The target is a SPOR domain-containing protein, and the sequence used here may cover just one domain of it. Its binding site consists of a loop and an adjacent helical face.

Target sequence: MAETLSNHRLTVSLLGSGYAAVHLVDVTDESGTYTDVQQTGIGRYATREEAVVEARMWSKSDDIPFEDPQEQGML

Starting minibinder, 71 residues: SPESLRRFVEEARRRFSGEAAERLIPLFRELMRFESPGAARAALGLVQRYSAEDAEALLRSQIASERRLAQ

Modelled complex:
Amino acid sequence: MAETLSNHRLTVSLLGSGYAAVHLVDVTDESGTYTDVQQTGIGRYATREEAVVEARMWSKSDDIPFEDPQEQGML
Amino acid sequence: SPESLRRFVEEARRRFSGEAAERLIPLFRELMRFESPGAARAALGLVQRYSAEDAEALLRSQIASERRLAQ
Repeated sequence: MAETLSNHRLTVSLLGSGYAAVHLVDVTDESGTYTDVQQTGIGRYATREEAVVEARMWSKSDDIPFEDPQEQGML
Repeated sequence: SPESLRRFVEEARRRFSGEAAERLIPLFRELMRFESPGAARAALGLVQRYSAEDAEALLRSQIASERRLAQ
């Protein structure tokens, strides 16, 4: 069965080399739905707010909604 | 490196007007002063992916990030 992609959105995540914009997608198959990383952004930034700048530009460029970062682990 | 600068200038001029490209070049030079690994490749990727205005903003953001890391 072919996988179905839905709920495309952009967020920011801390990667090993710094914060980056991340394109998330939900993948649905026979076993259920899970979230996967479709693509990561180009820049690597010291702060989350700097990566948000790229995420918002990517959001406008590709018409993908930008979501606020999850609050778990914040603070 | 001189090769990284040539690649950046060539790509910026390929994609953008001369005025827009010329605004990006000083930002690339400033970013390269930090000598951060991968910065040249990242800067090239930004001008390959984004509009001139957006690439300018993202290069400024990258420079700000490098300044914070240098402290």

The target loop runs from Ile42 to Thr47, offering backbone groups for hydrogen bonding and the side chains of Ile42 and Tyr45 for packing. The helical face mixes hydrophobic Val53, Met57 and Trp58 with acidic Glu50, Glu54 and Asp62. The binder meets this surface with helix 3, helix 4 and the loop between them.

All structures and binding outcomes here are computed predictions, not measurements. Each design is made from and compared with the parent sequence, meaning the best one so far.

## Design 1: S61F

With S61F, predicted binding deteriorates relative to the parent sequence. Binder Ser61, on helix 4, only grazes target Tyr45 and Glu50. Phenylalanine could in principle reach further, but the variant has no reliable bound pose, suggesting that the rigid ring fits poorly.

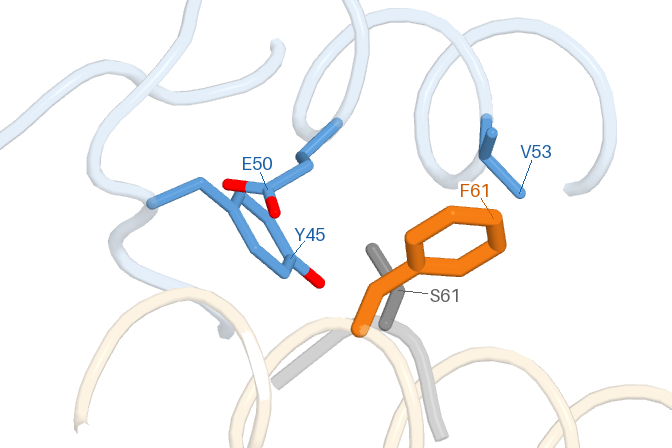
S61F beside target Tyr45, Glu50 and Val53, with the old side chain in gray, the new one in orange and target residues in blue. In every panel, a dashed line is a polar contact in that particular model; the discussion ignores those that don't recur across predictions.

## Design 2: L46I and L58E

Introducing L46I and L58E lowers the binder's predicted affinity. Its Leu46, on helix 3, rests against target Ile42, while its Leu58, on helix 4, covers target Val53, Glu54 and Met57. The variant cannot be placed with confidence. A carboxylate beside Glu54 is a plausible cause, though the branching change at 46 may also matter.

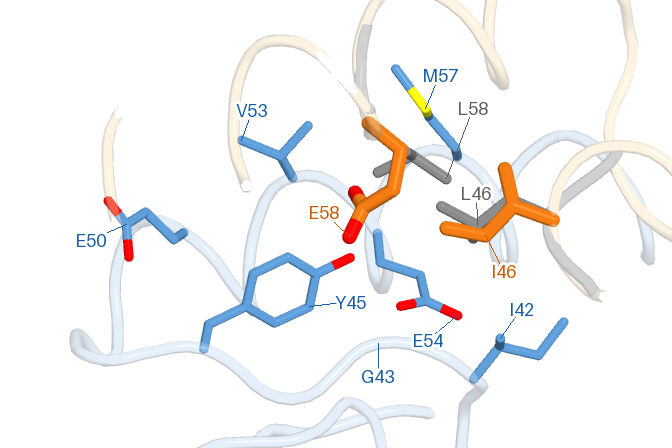
L46I and L58E overlaid on the parent pose, with target Ile42, Val53, Glu54 and Met57.

## Design 3: R49K and L58R

Computed against the parent sequence, R49K with L58R is negative for binding. Binder Arg49, on helix 3, lies against target Ile42 and Trp58 and forms a salt bridge with Asp62. Lysine keeps the charge with less reach, while arginine at 58 puts a charge into a packing position. Either could explain why the pose becomes uncertain.

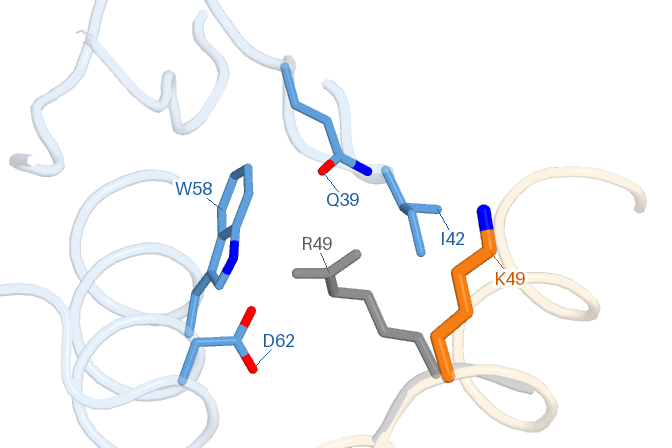
R49K overlaid on the parent pose, with target Ile42, Trp58 and Asp62.

## Design 4: Y50W

For the binder carrying Y50W, predicted association is disfavored relative to the parent sequence. Tyr50, in the binder's loop, hydrogen-bonds to target Glu54 and leans on Met57. Tryptophan is still aromatic, but it is larger and lacks the hydroxyl. No dependable pose emerges, so aromatic character alone seems insufficient.

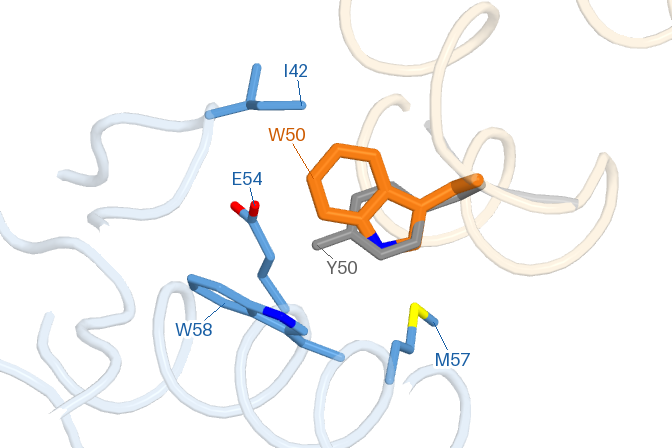
Y50W overlaid on the parent pose, with target Glu54, Met57 and Trp58.

## Design 5: Y50N

With Y50N, modelled binding is weaker than the parent's, and the bound arrangement is unresolved. Asparagine can form hydrogen bonds but offers little surface to target Met57. Together with Y50W, this suggests that tyrosine's particular size and shape matter.

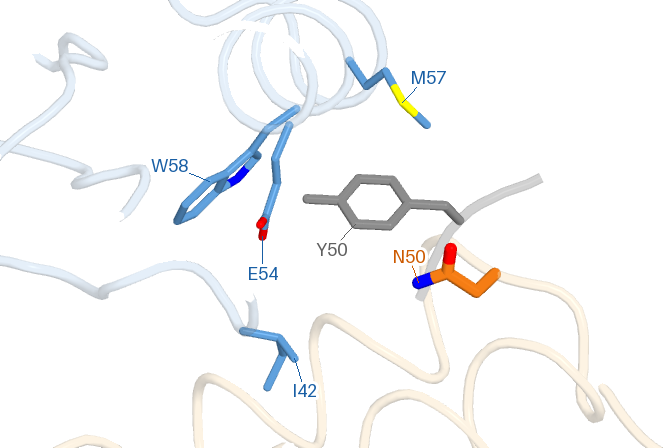
Y50N beside target Ile42, Glu54, Met57 and Trp58.

## Design 6: S61W

Introducing S61W lowers the binder's expected affinity. Serine's light contact with target Tyr45 and Glu50 gives way to a complex that cannot be modelled reliably. As with phenylalanine, a broad ring may be more than this space can hold.

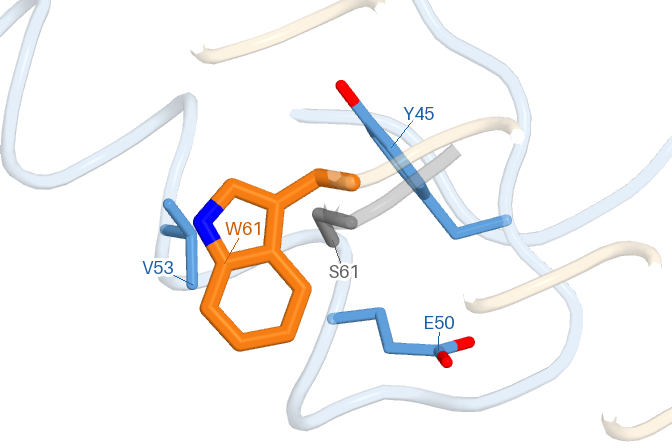
S61W beside target Tyr45, Glu50 and Val53.

## Design 7: L58E and S65N

The computed effect of L58E with S65N is negative for binding. Binder Ser65, on helix 4, sits against target Tyr45 and hydrogen-bonds to Glu50 and the Ala46 backbone. The variant has no convincing pose. Asparagine may be too long for that close network, and glutamate may be repelled by target Glu54, but neither substitution is tested alone.

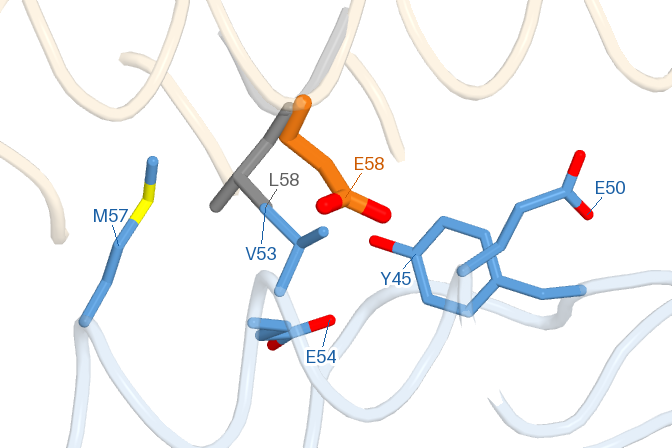
L58E overlaid on the parent pose, with target Val53, Glu54 and Met57.

## Design 8: L46M and Q62N

For the binder carrying L46M and Q62N, modelled association is less favorable than the parent's. Binder Gln62, on helix 4, hydrogen-bonds to the target's Arg44 backbone and contacts Tyr45. Asparagine has the same amide on a shorter stem and may fall short, while methionine may sit less snugly on target Ile42. The new pose is too uncertain to tell.

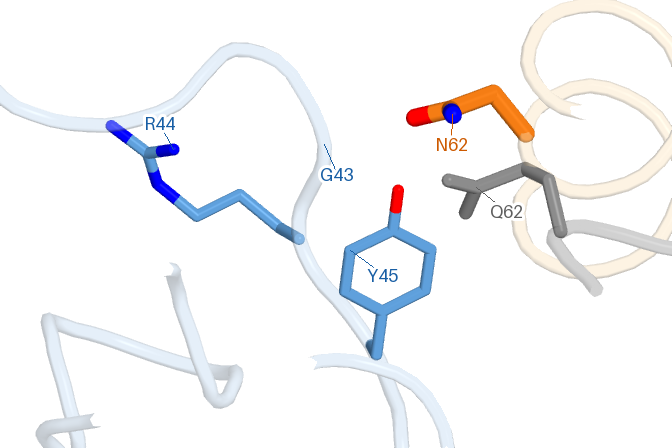
Q62N beside target Gly43, Arg44 and Tyr45.

## Design 9: L46I and Y50S

With L46I and Y50S, predicted binding deteriorates. Serine removes the ring that meets target Met57, and isoleucine reshapes the side chain facing target Ile42. No trustworthy pose remains. The result fits a preference for tyrosine at binder position 50, although L46I may contribute.

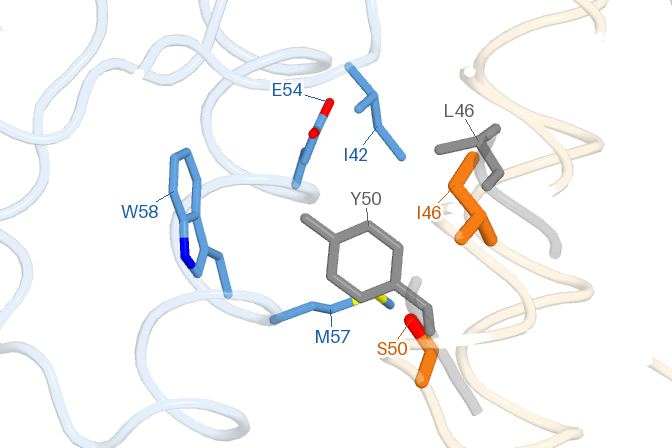
Y50S and L46I beside target Ile42, Glu54, Met57 and Trp58.

## Design 10: L58M

Introducing L58M lowers predicted affinity and leaves the binder's placement in doubt. This substitution changes position 58 alone and keeps it hydrophobic. The patch formed by target Val53, Glu54 and Met57 therefore appears to prefer compact, branched leucine to a longer, more flexible chain.

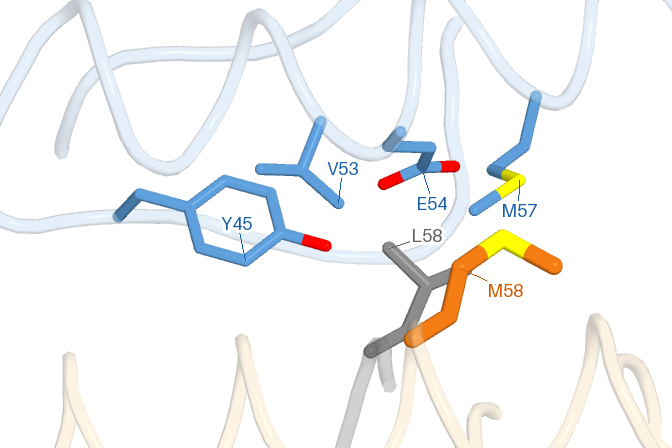
L58M beside target Tyr45, Val53, Glu54 and Met57.

## Design 11: G45A

Computed against the parent sequence, G45A is positive for binding. Binder Gly45, on helix 3, hardly reaches target Ile42, whereas alanine packs against it. The added methyl probably buries more hydrophobic surface, and alanine's greater helix propensity may also help. G45A is carried forward as the first change to the parent sequence.

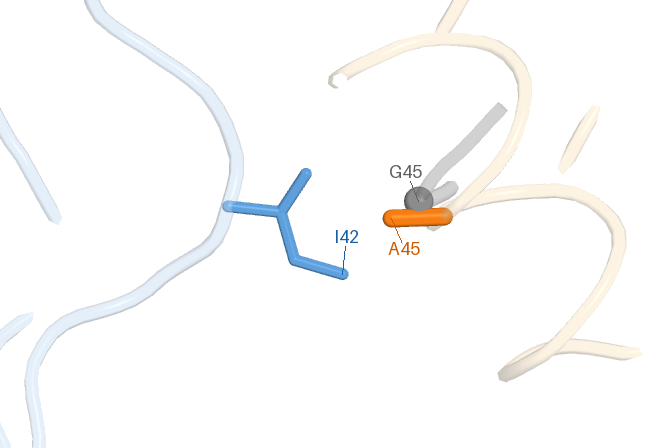
G45A beside target Ile42.

## Design 12: S65R

For the binder carrying S65R, predicted association is strongly disfavored relative to the new parent. Arginine might seem a natural partner for target Glu50, but serine already bonds to that residue and to the Ala46 backbone. The variant lacks a credible pose, probably because a long side chain cannot fit where the two proteins come so close.

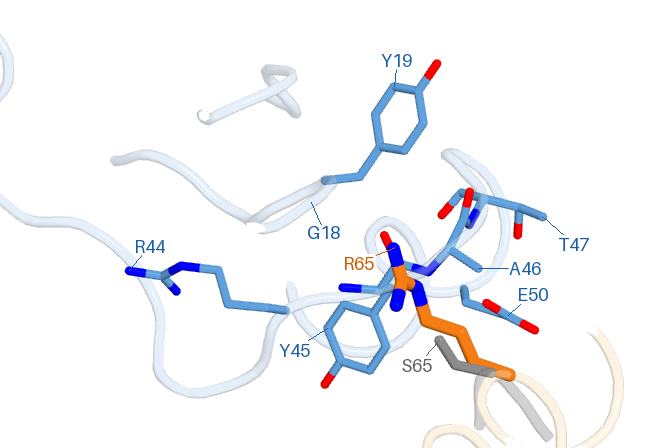
S65R overlaid on the parent pose, with target Tyr45, Ala46, Thr47 and Glu50.

## Design 13: A42G

With A42G, modelled binding declines relative to the parent sequence. Binder position 42, on helix 3, only brushes target Ile42 with either residue, so the contacts do not explain the loss. Glycine may make the helix less stable.

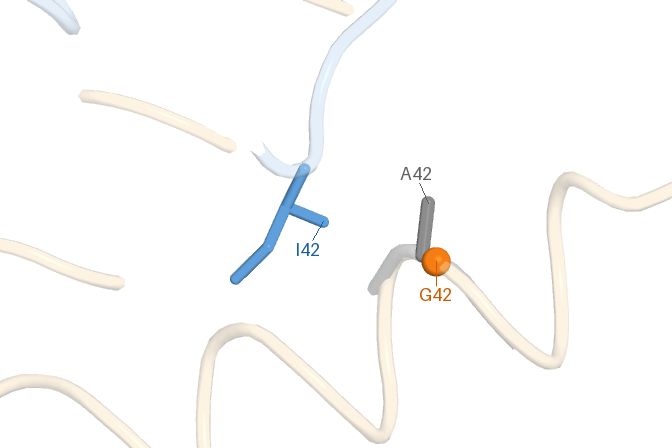
A42G beside target Ile42.

## Design 14: S61R

Introducing S61R sharply lowers the binder's predicted affinity. The original serine lies at the edge of target Tyr45 and Glu50, and arginine yields no well-defined complex. Any attraction to Glu50 is apparently outweighed, perhaps by the cost of fitting a long, charged group into a confined space.

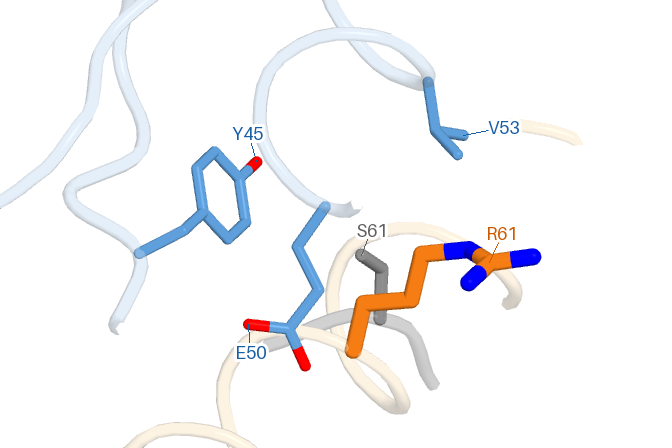
S61R beside target Tyr45, Glu50 and Val53.

## Design 15: Y50R and L69Y

The computed effect of Y50R with L69Y is strongly negative for binding. In this parent, binder Tyr50 rests on target Met57 without its earlier hydrogen bond, and binder Leu69, on helix 4, covers target Ala46. One packing residue becomes charged and the other bulkier. The pose is no longer reliable, and either substitution could be responsible.

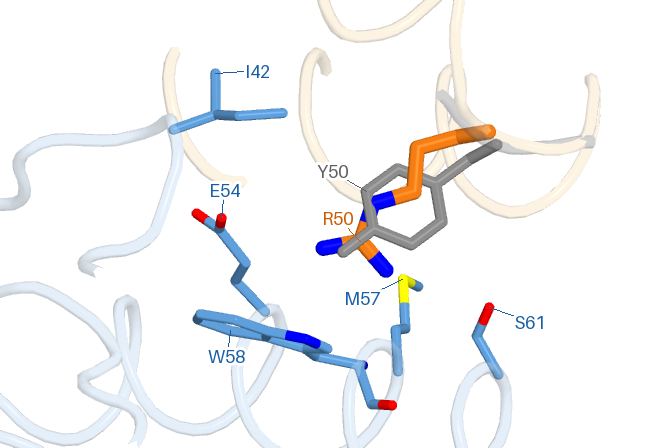
Y50R overlaid on the parent pose, with target Glu54, Met57 and Trp58.

## Design 16: D54E and R68Q

For the binder carrying D54E and R68Q, both on helix 4, association is predicted to be less favorable. Binder Asp54 contacts target Met57, while binder Arg68 lies against target Thr47 and forms a salt bridge with Glu50. Glutamine cannot keep that charge pair, and a longer acid at binder position 54 may fit less well. The variant's uncertain placement leaves both explanations open.

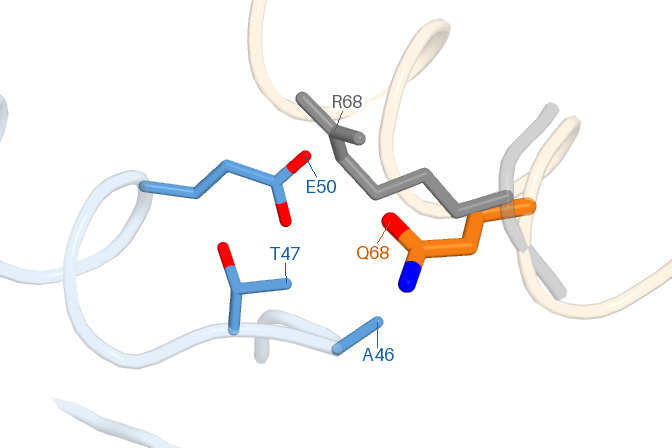
R68Q beside target Ala46, Thr47 and Glu50.

## Design 17: V47I and S61I

With V47I and S61I, predicted binding improves greatly over the parent sequence. Where binder Ser61 makes only glancing contact, Ile61 packs against target Tyr45, Glu50 and Val53. A compact, branched hydrophobe plausibly fills a space that suits neither rings nor arginine.

Binder position 47, on helix 3, has no consistent target contact before or after, though it could affect the binder's own packing. The gain belongs to the pair, since neither substitution is tested alone, and both are carried forward alongside G45A.

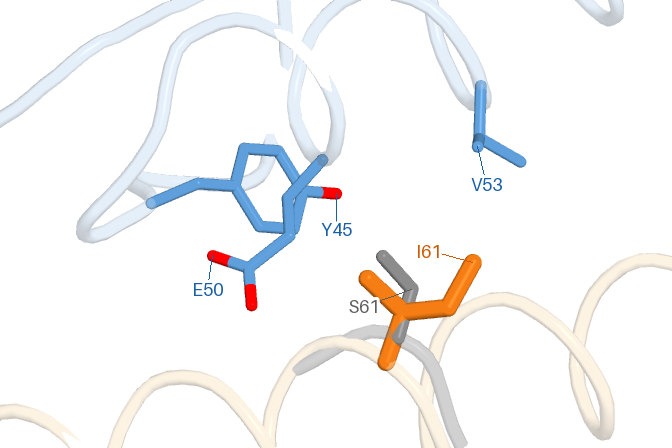
S61I beside target Tyr45, Glu50 and Val53.

## Design 18: I61Y

Introducing I61Y greatly lowers expected affinity relative to the updated parent. Isoleucine's fit against target Tyr45, Glu50 and Val53 gives way to an unresolved pose. With binder Ile47 unchanged, the loss traces to position 61 and supports the inference that aromatic rings fit poorly there.

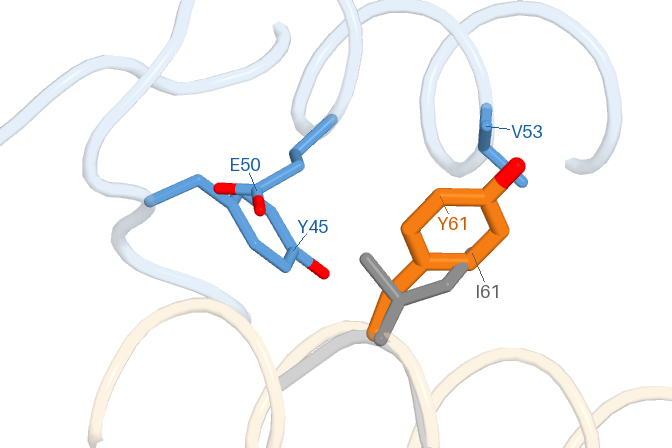
I61Y overlaid on the parent pose, with target Tyr45, Glu50 and Val53.

## Design 19: A64Y

Computed against the parent sequence, A64Y is strongly negative for binding. Both alanine and tyrosine at this helix 4 position make only marginal contact with target Glu50, so the contacts offer no explanation. The ring may disturb neighboring binder side chains.

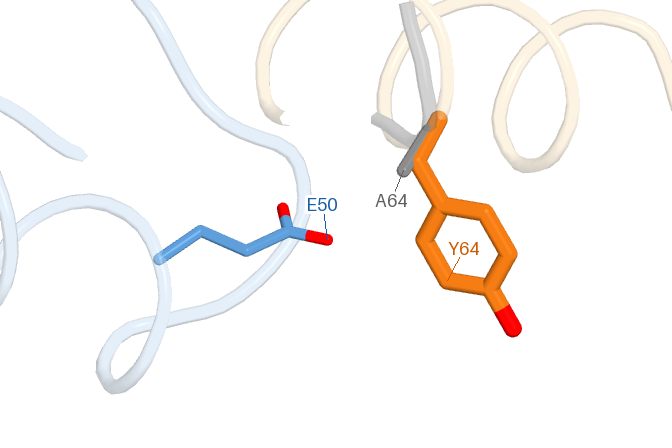
A64Y beside target Glu50.

## What the predictions favor

The best design overall is design 17, which carries G45A, V47I and S61I. It is predicted to bind far better than the starting minibinder, and its interface is modelled with confidence.

Final sequence: SPESLRRFVEEARRRFSGEAAERLIPLFRELMRFESPGAARAALALIQRYSAEDAEALLRIQIASERRLAQ

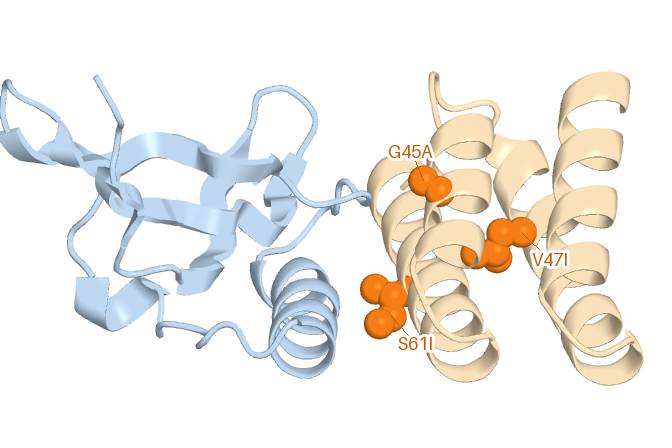
The whole final complex, with the target in pale blue, the binder in pale orange and the side chains from G45A, V47I and S61I as orange spheres.

The predictions favor compact hydrophobic side chains at the center of the interface. Binder Ala45 and Leu46 meet target Ile42, binder Leu58 covers target Val53, Glu54 and Met57, and binder Ile61, gained together with Ile47, sits among target Tyr45, Glu50 and Val53. Around them, binder Tyr50 and Asp54 contact target Met57, and binder Leu69 contacts target Ala46.

The favored polar residues appear to depend on reach as well as chemistry. Binder Gln62 and the small Ser65 hydrogen-bond to the target loop's backbone, with Ser65 also bonding to target Glu50. Binder Arg49 pairs with target Asp62 and hydrogen-bonds to the target's own Ser61, while binder Arg68 pairs with target Glu50. Binder positions 46, 49, 54, 62, 68 and 69 change only in double substitutions, so their individual needs are less certain.

On the binder, the predictions argue against aromatic rings or arginine at 61, arginine at 65, tyrosine at 64 and glycine at 42 or 45. Every design that replaces Tyr50 or Leu58 also fares worse. Overall, they favor keeping the backbone hydrogen bonds and salt bridges while filling small gaps with modest aliphatic side chains.